Tuning a minibinder against a GNAT family acetyltransferase

The target is an acetyltransferase (GNAT) family protein from Bacteroidota.

Target sequence: MIYTTVTTHQELEQIHALNKANVKQNFTADQMQQNGFLTWLYSLELLQQLHQLAPSVIAKDGDVVAGYALVTPREAAAFHADLQLMISHTDDMVYNGKPLKAYDYYIMGGICVHADYRGQGLVNGLYLHHKTVYSPRYFPLVTEISTSNTRSQAAHEKVGFRTIHTYNDGVDDWNVVVWDWA

Starting binder: MTMRESLLRASRLLFRAERMIVAGQLDEGLEFATTAIEVLRAAAAEDARQDENPGSPESVDNRRAFRILEQSYRELIVLRDEGAREQAAAAGQ

In silico complex, binder last:
Amino acid sequence: MIYTTVTTHQELEQIHALNKANVKQNFTADQMQQNGFLTWLYSLELLQQLHQLAPSVIAKDGDVVAGYALVTPREAAAFHADLQLMISHTDDMVYNGKPLKAYDYYIMGGICVHADYRGQGLVNGLYLHHKTVYSPRYFPLVTEISTSNTRSQAAHEKVGFRTIHTYNDGVDDWNVVVWDWA
Amino acid sequence: MTMRESLLRASRLLFRAERMIVAGQLDEGLEFATTAIEVLRAAAAEDARQDENPGSPESVDNRRAFRILEQSYRELIVLRDEGAREQAAAAGQ
Repeated sequence: MIYTTVTTHQELEQIHALNKANVKQNFTADQMQQNGFLTWLYSLELLQQLHQLAPSVIAKDGDVVAGYALVTPREAAAFHADLQLMISHTDDMVYNGKPLKAYDYYIMGGICVHADYRGQGLVNGLYLHHKTVYSPRYFPLVTEISTSNTRSQAAHEKVGFRTIHTYNDGVDDWNVVVWDWA
Repeated sequence: MTMRESLLRASRLLFRAERMIVAGQLDEGLEFATTAIEVLRAAAAEDARQDENPGSPESVDNRRAFRILEQSYRELIVLRDEGAREQAAAAGQ
């Protein structure tokens, strides 16, 4: 298993296919237990726009993308109203006594492991590669996890994420979690 | 509920609607989409009555977000209607 950043259009196409397959398989709250922000359906165009800002992290088995963890810098707010709304909400959350917008934070916008590769530590490998590539540029890493998704919460805590805020968006309850690279 | 909170709620309802429709759960997806557009339109009407600074960056951003989310709703209705025709054709065979 090789952990790297996206370098080719074909890798973006594989991310797009994994994202679509994952959305179709996890459409109820109980089926979403494996996802934080992961349940968004990303167009290939949006994935290309995100890539132009910063390449996302992937796990590869040869030429096969076995998993991904998307990089969503704050500048991505310009690409889509949904990202604008999420980033505006995240900017105002308090971390270490200051709003997150006072930091050079970024968002993990979606994490997915291909069904054939689950249970092999790919989530941890993807996040460790995020740290390798992006810790010199961004601090902290932010994502949100449905409070009903206790499996994802436990996996993120094991990586080093901690909850800074819990909120209801009018549909679901979310834990906002941060990893400060420590 | 602030305008930003209403926009976020509508966005999250449309997100669920899209997932349901893509998964073939067309009626449930339509319910989420209908709730989303109702929330969105109520928020836009309230904003129009109370907006004291319509040229401010925040007001411009909110109106842009409203237009984009309303377009997303329209696209979801098209997608749902296509799925209904496909299901009806399959059931008729």

All structures and outcomes here are predictions from a structural model, plausible but untested by experiment.

Trial 1. Problem: How does the binder mutation M20F affect complex formation? Solution: It is predicted to change little. In helix 1, Met20 only grazes the target's Phe27, while the new ring rests on its Met32. The exchange brings no evident advantage, so the starting design remains the running best.

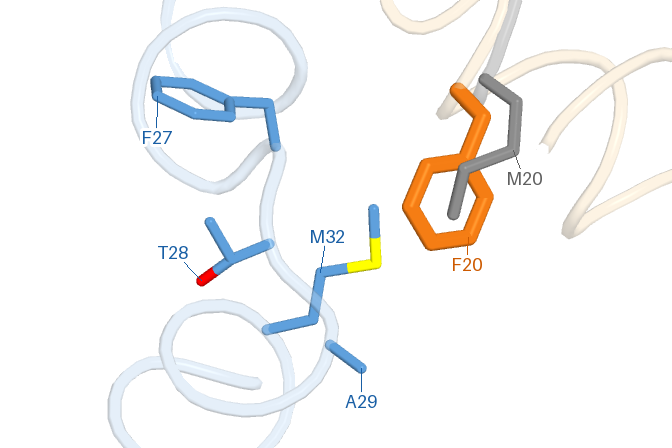
M20F near target Phe27 and Met32, with the old side chain gray, the new one orange and target residues blue. Here and below, any dashes link polar atoms that lie close in one sampled model; the text follows the consensus of the predictions, so the two can differ.

Trial 2. Problem: Does the R16F variant bind better or worse than the running best? Solution: Far worse, by prediction. Arg16 in helix 1 lies against target Val171 and forms a salt bridge with target Asp172. Phenylalanine cannot pair with that charge, but the variant has no reliable placement, leaving the cause uncertain. Arg16 stays.

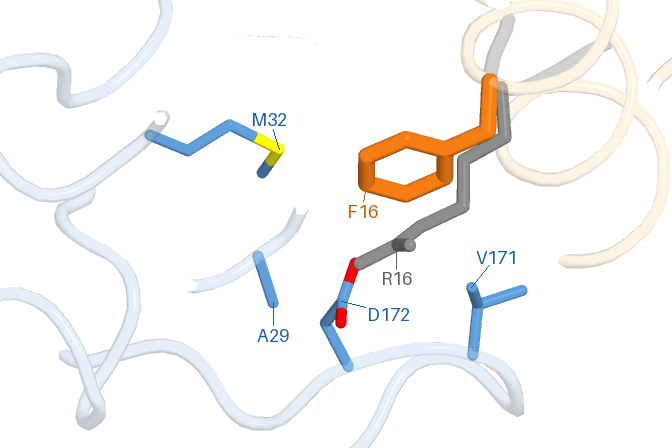
R16F laid onto the earlier design's pose, near target Val171 and Asp172.

Trial 3. Problem: Is F15Y bad news for binding? Solution: No, the prediction is neutral. This helix 1 ring keeps its contact with the target's Trp40 and trades its Thr39 for Leu38, while binder Glu18, Arg19 and Gln25 each lose a contact. The added hydroxyl makes no hydrogen bond to the target, and the mutation is left behind.

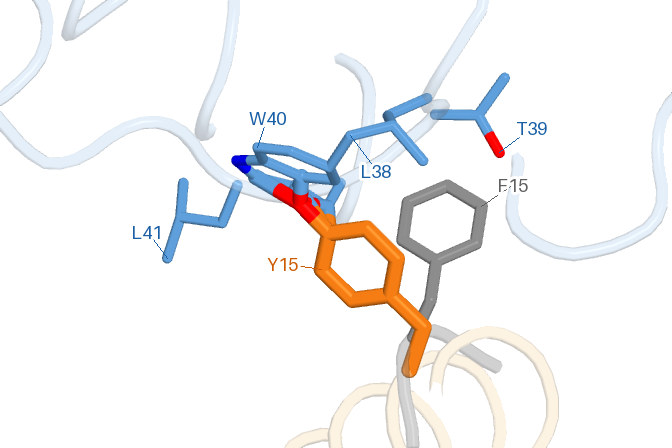
F15Y beside target Leu38, Thr39 and Trp40.

Trial 4. Problem: Is binding lost with L13Q? Solution: No, predicted binding improves. Like leucine, Gln13 in helix 1 touches target Val171, but its amide also hydrogen-bonds to the backbone of target Gly170. That may suit this loop, even though binder Arg16 loses its salt bridge and binder Arg19 its hydrogen bond to the target's Asn26 backbone. L13Q is carried forward.

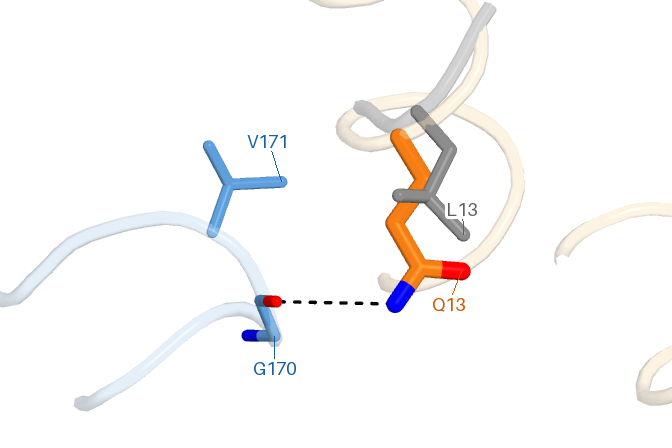
L13Q beside target Gly170 and Val171.

Trial 5. Problem: Would you regret ordering V22E? Solution: Probably; modelled binding gets much worse. Val22, late in helix 1, sits against target Lys24. Glutamate might seem a natural partner for lysine, yet no dependable complex emerges. Perhaps the site favours nonpolar contact with the lysine's carbon chain. Val22 stays.

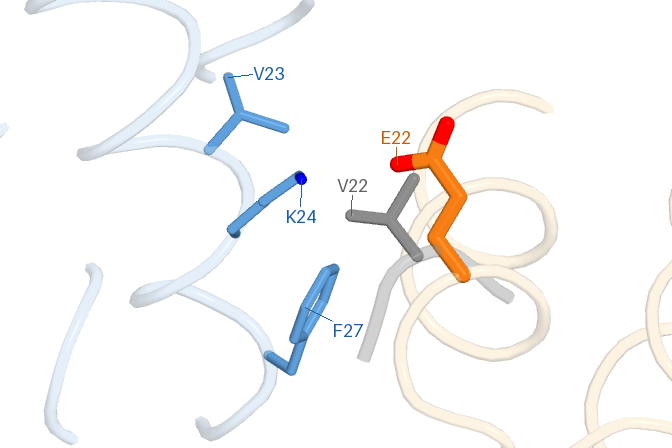
V22E near target Val23, Lys24 and Phe27.

Trial 6. Problem: What does F15Q do to complex formation? Solution: It is predicted to favour it strongly. In the running best, Phe15 touches target Trp40 and Asp82. Glutamine keeps both contacts and adds a hydrogen bond to Trp40. Neither phenylalanine nor tyrosine makes that bond, so it plausibly explains the gain. F15Q joins the running best.

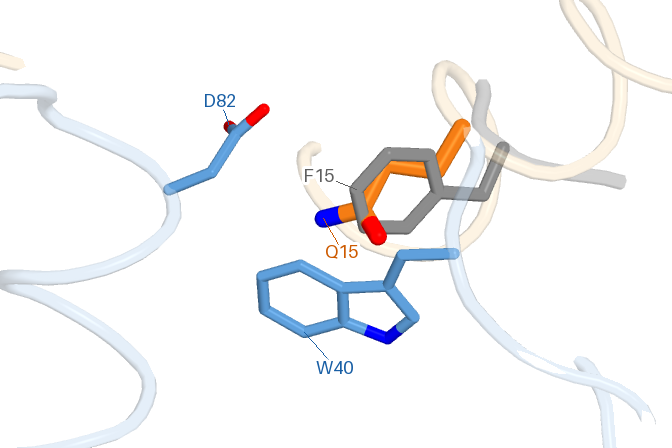
F15Q beside target Trp40 and Asp82.

Trial 7. Problem: Does R12W+R16F bind better or worse than the running best? Solution: Worse; computed binding drops steeply. Arg12 in helix 1 forms salt bridges with the target's Glu144 and Asp169, hydrogen-bonds to its Tyr167 and touches its Trp40, while binder Arg16 rests on target Val171. The variant finds no convincing fit. Losing the charged network is a likely cause, but the two mutations cannot be separated here, and neither is kept.

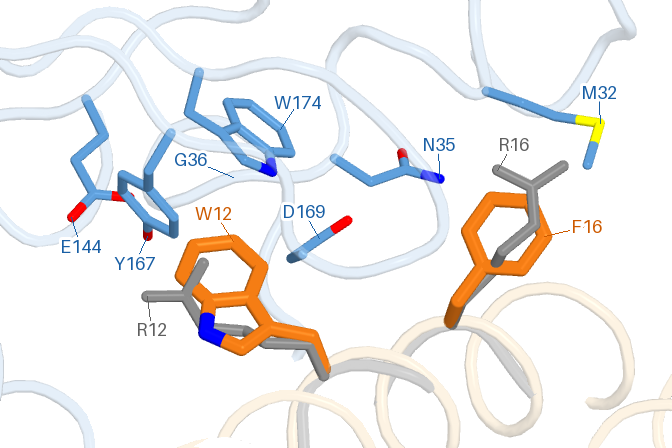
R12W+R16F with target Glu144, Tyr167, Asp169 and Trp174.

Trial 8. Problem: Is L8F bad news for binding? Solution: No, good news: predicted binding rises. Leu8 in helix 1 contacts Leu85 and His89 on a target helix. Phenylalanine keeps both and also reaches target Met86 and Tyr167, suggesting that it fills a largely nonpolar patch better. Binder Arg9 gives up contacts with target Asn168 and Gly170, but L8F is carried forward.

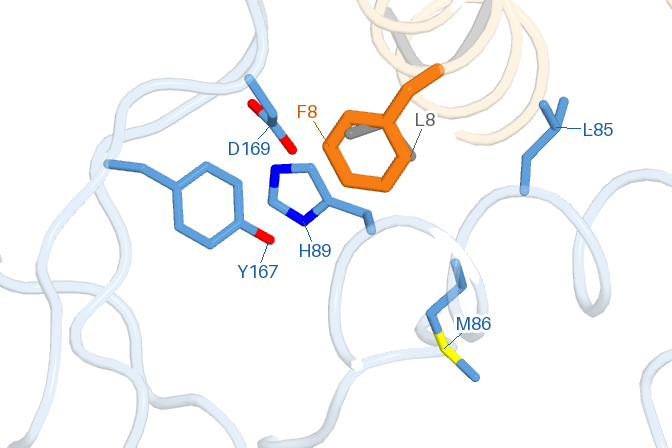
L8F among target Leu85, Met86, His89 and Tyr167.

Trial 9. Problem: Is binding lost with S11L? Solution: Yes, it is predicted to decline sharply. Ser11 in helix 1 hydrogen-bonds to target Asp82. Leucine instead presses against target Asp82, Leu85 and Met86, and binder Phe8, Arg9 and Gln15 each lose a contact. It probably crowds the site while depriving the carboxylate of a partner. Ser11 stays.

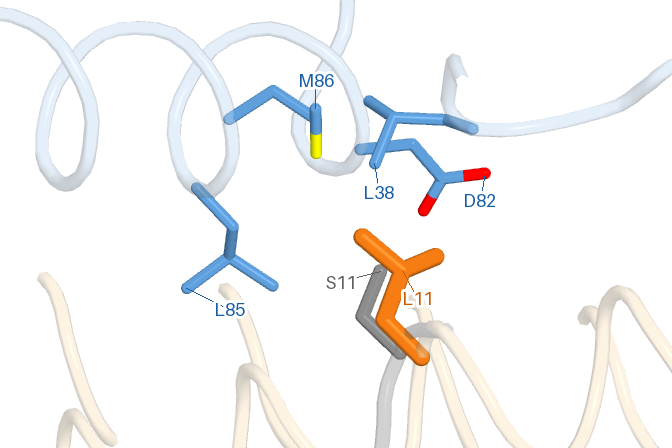
S11L beside target Asp82, Leu85 and Met86.

Trial 10. Problem: Would you regret ordering F8N+S11Y? Solution: Probably; expected binding is far weaker. The binder docks differently, with Asn8 on target Trp40 and Leu41, and Tyr11 hydrogen-bonded to target Asn26 amid several new contacts. These apparently fail to replace the work of binder Phe8 and Ser11, though the blame cannot be divided. Both mutations are dropped.

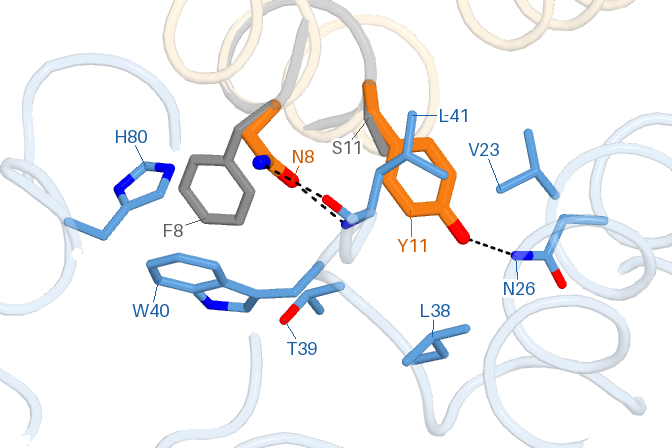
F8N+S11Y with the old binder laid onto the new pose, near target Asn26, Trp40 and Leu41.

Trial 11. Problem: How does R9M+I68V affect complex formation? Solution: It is predicted to leave it essentially unaffected. Met9 in helix 1 still touches target Asp169 but lacks arginine's hydrogen bond to the target's Asn168 backbone, so that bond seems dispensable. In helix 3, Val68 meets target Ala81 as isoleucine does. The running best is unchanged.

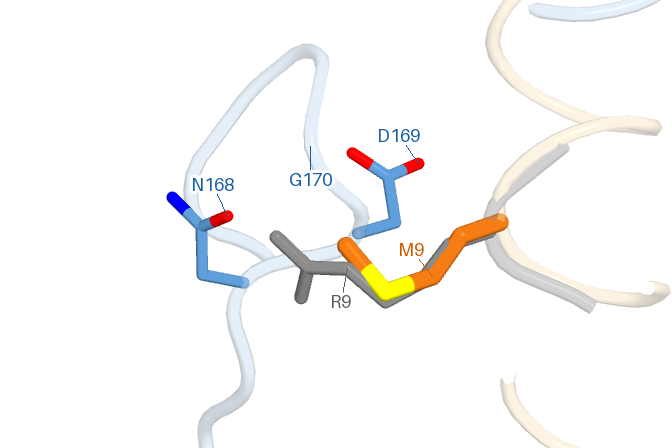
R9M beside target Asn168, Asp169 and Gly170.

Trial 12. Problem: Does F8A bind better or worse than the running best? Solution: Much worse, the model predicts. Alanine's lone methyl group is unlikely to span target Leu85, Met86, His89 and Tyr167 as the ring does, and no trustworthy bound arrangement appears. Binder Phe8 looks like an anchor and is retained.

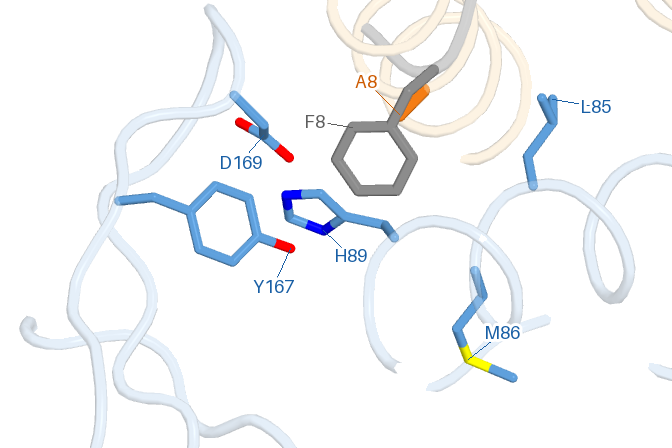
F8A among target Leu85, Met86, His89 and Tyr167.

Trial 13. Problem: Is F8L+R16S bad news for binding? Solution: Yes, predicted binding suffers. Binder Leu8 no longer reaches target Met86 or Tyr167, whereas Ser16 preserves arginine's contact with target Val171. Trial 8 suggests that losing the ring is the main cost, although serine may contribute. Neither mutation is kept.

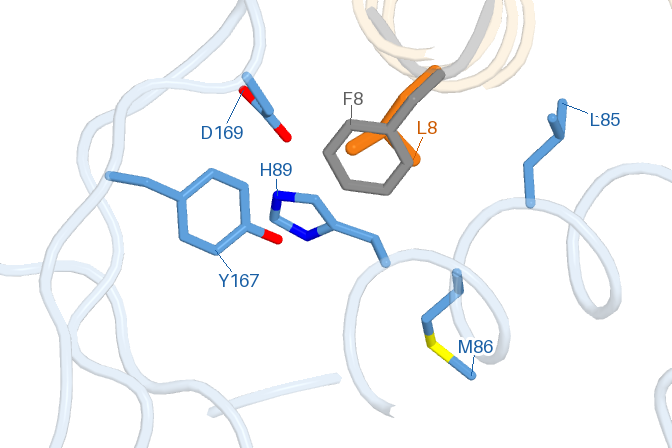
F8L near target Leu85, Met86, His89 and Tyr167.

Trial 14. Problem: Is binding lost with R9P? Solution: Yes, modelled binding falls a long way. Proline loses the hydrogen bond to the target's Asn168 backbone and only brushes its Asp169. Methionine forgoes the same bond with little effect in trial 11, so the likelier cause is that proline, lacking a backbone NH, distorts helix 1. Binder Arg9 stays.

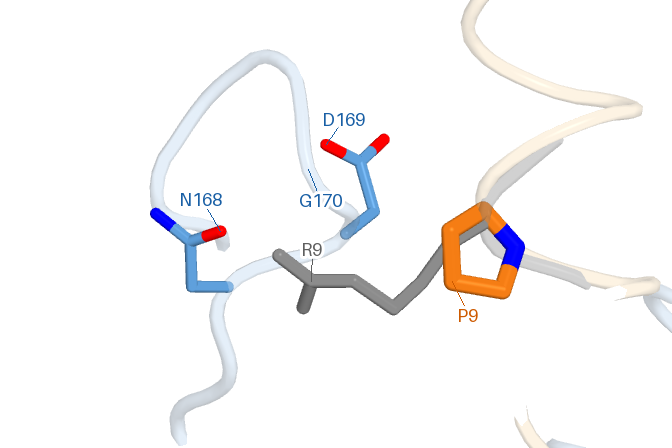
R9P beside target Asn168, Asp169 and Gly170.

Trial 15. Problem: Would you regret ordering R12P? Solution: Probably; predicted binding gets far worse. Proline touches the target's Asp169 and Val171, but both salt bridges and the hydrogen bond to target Tyr167 disappear. Binder Phe8 and Arg9 also lose a contact each. Lost charge pairing and a disturbed helix may both matter, and the running best keeps Arg12.

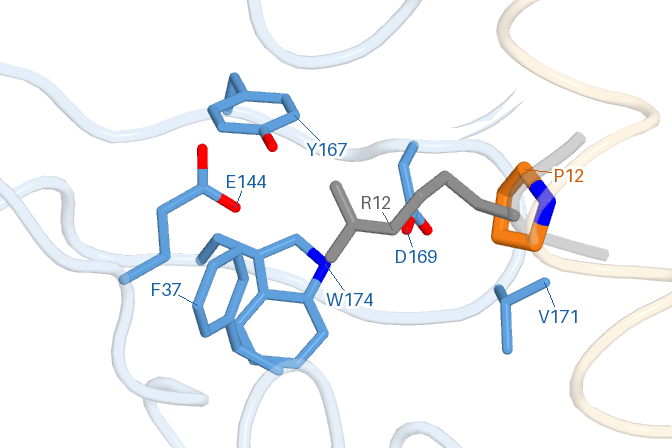
R12P near target Glu144, Tyr167, Asp169 and Val171.

Trial 16. Problem: What does R19A+A65L do to complex formation? Solution: It is predicted to favour it. In helix 1, Arg19 contacts target Val23, Phe27, Thr39 and Trp40, of which alanine retains only Phe27. In helix 3, Ala65 has no consistent partner, whereas leucine reaches target Ala81, Gln84 and Leu85. Binder Asp61 and Arg64 also gain hydrogen bonds to that Gln84. Closer engagement of helix 3 may explain the gain, but neither mutation is tested alone. Both are carried forward.

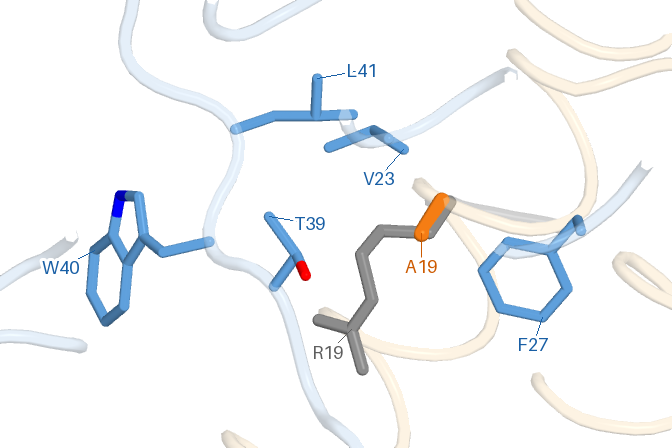
R19A near target Val23, Phe27, Thr39 and Trp40.

Trial 17. Problem: Does R16F, made in the present running best, bind better or worse? Solution: Neither; predicted binding is about the same. The ring keeps arginine's contacts with the target's Phe27 and Val171 and adds its Trp40, while binder Gln13 gains a hydrogen bond to the target's Asp169 backbone. Unlike in trial 2, there is no salt bridge to lose and neighbouring residues have changed, which may explain the tolerance. The mutation is not kept.

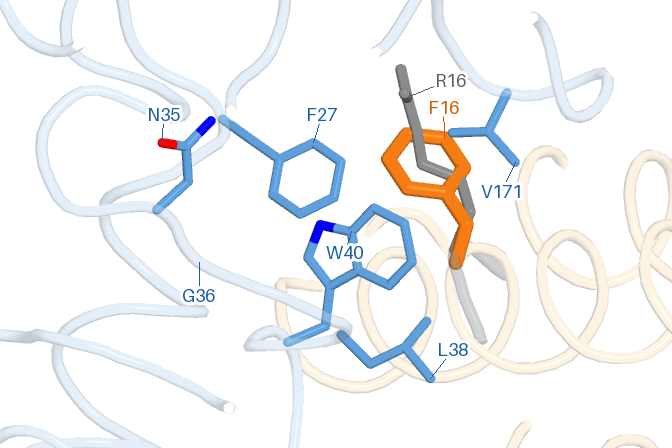
R16F near target Phe27, Trp40 and Val171.

The best design overall comes from trial 16. It carries L8F+L13Q+F15Q+R19A+A65L and is predicted to bind far better than the start.

Final binder: MTMRESLFRASRQLQRAEAMIVAGQLDEGLEFATTAIEVLRAAAAEDARQDENPGSPESVDNRRLFRILEQSYRELIVLRDEGAREQAAAAGQ

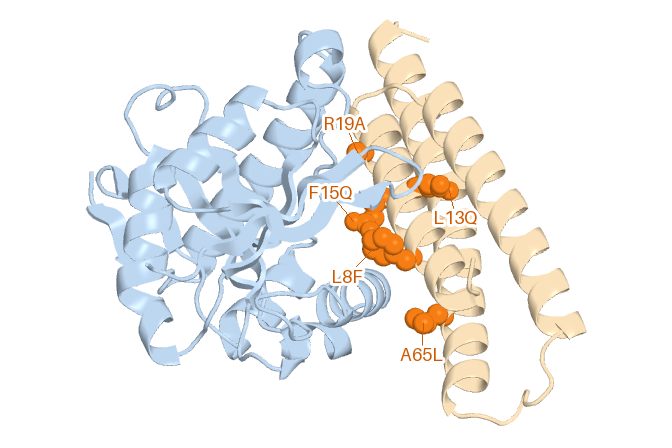
The final complex, with the target pale blue, the binder pale orange and side chains that differ from the start as orange spheres.

The predictions favour an interface carried by the binder's helix 1. Position 8 prefers a large aromatic side chain against target Leu85, Met86, His89 and Tyr167. Position 11 suits a small hydrogen-bonding serine at target Asp82, and position 12 an arginine that pairs with target Glu144 and Asp169. Glutamine is favoured at binder positions 13 and 15, facing the target's Gly170 loop and Trp40 respectively, and valine suits position 22 beside target Lys24. In helix 3, Leu65 extends the interface and is favoured in combination with binder Ala19.

Binder positions 9, 20 and 68 tolerate some change, while tolerance at 16 depends on its surroundings. The predictions advise against proline within helix 1, a small residue at 8, bulk at 11, losing the arginine at 12 and glutamate at 22.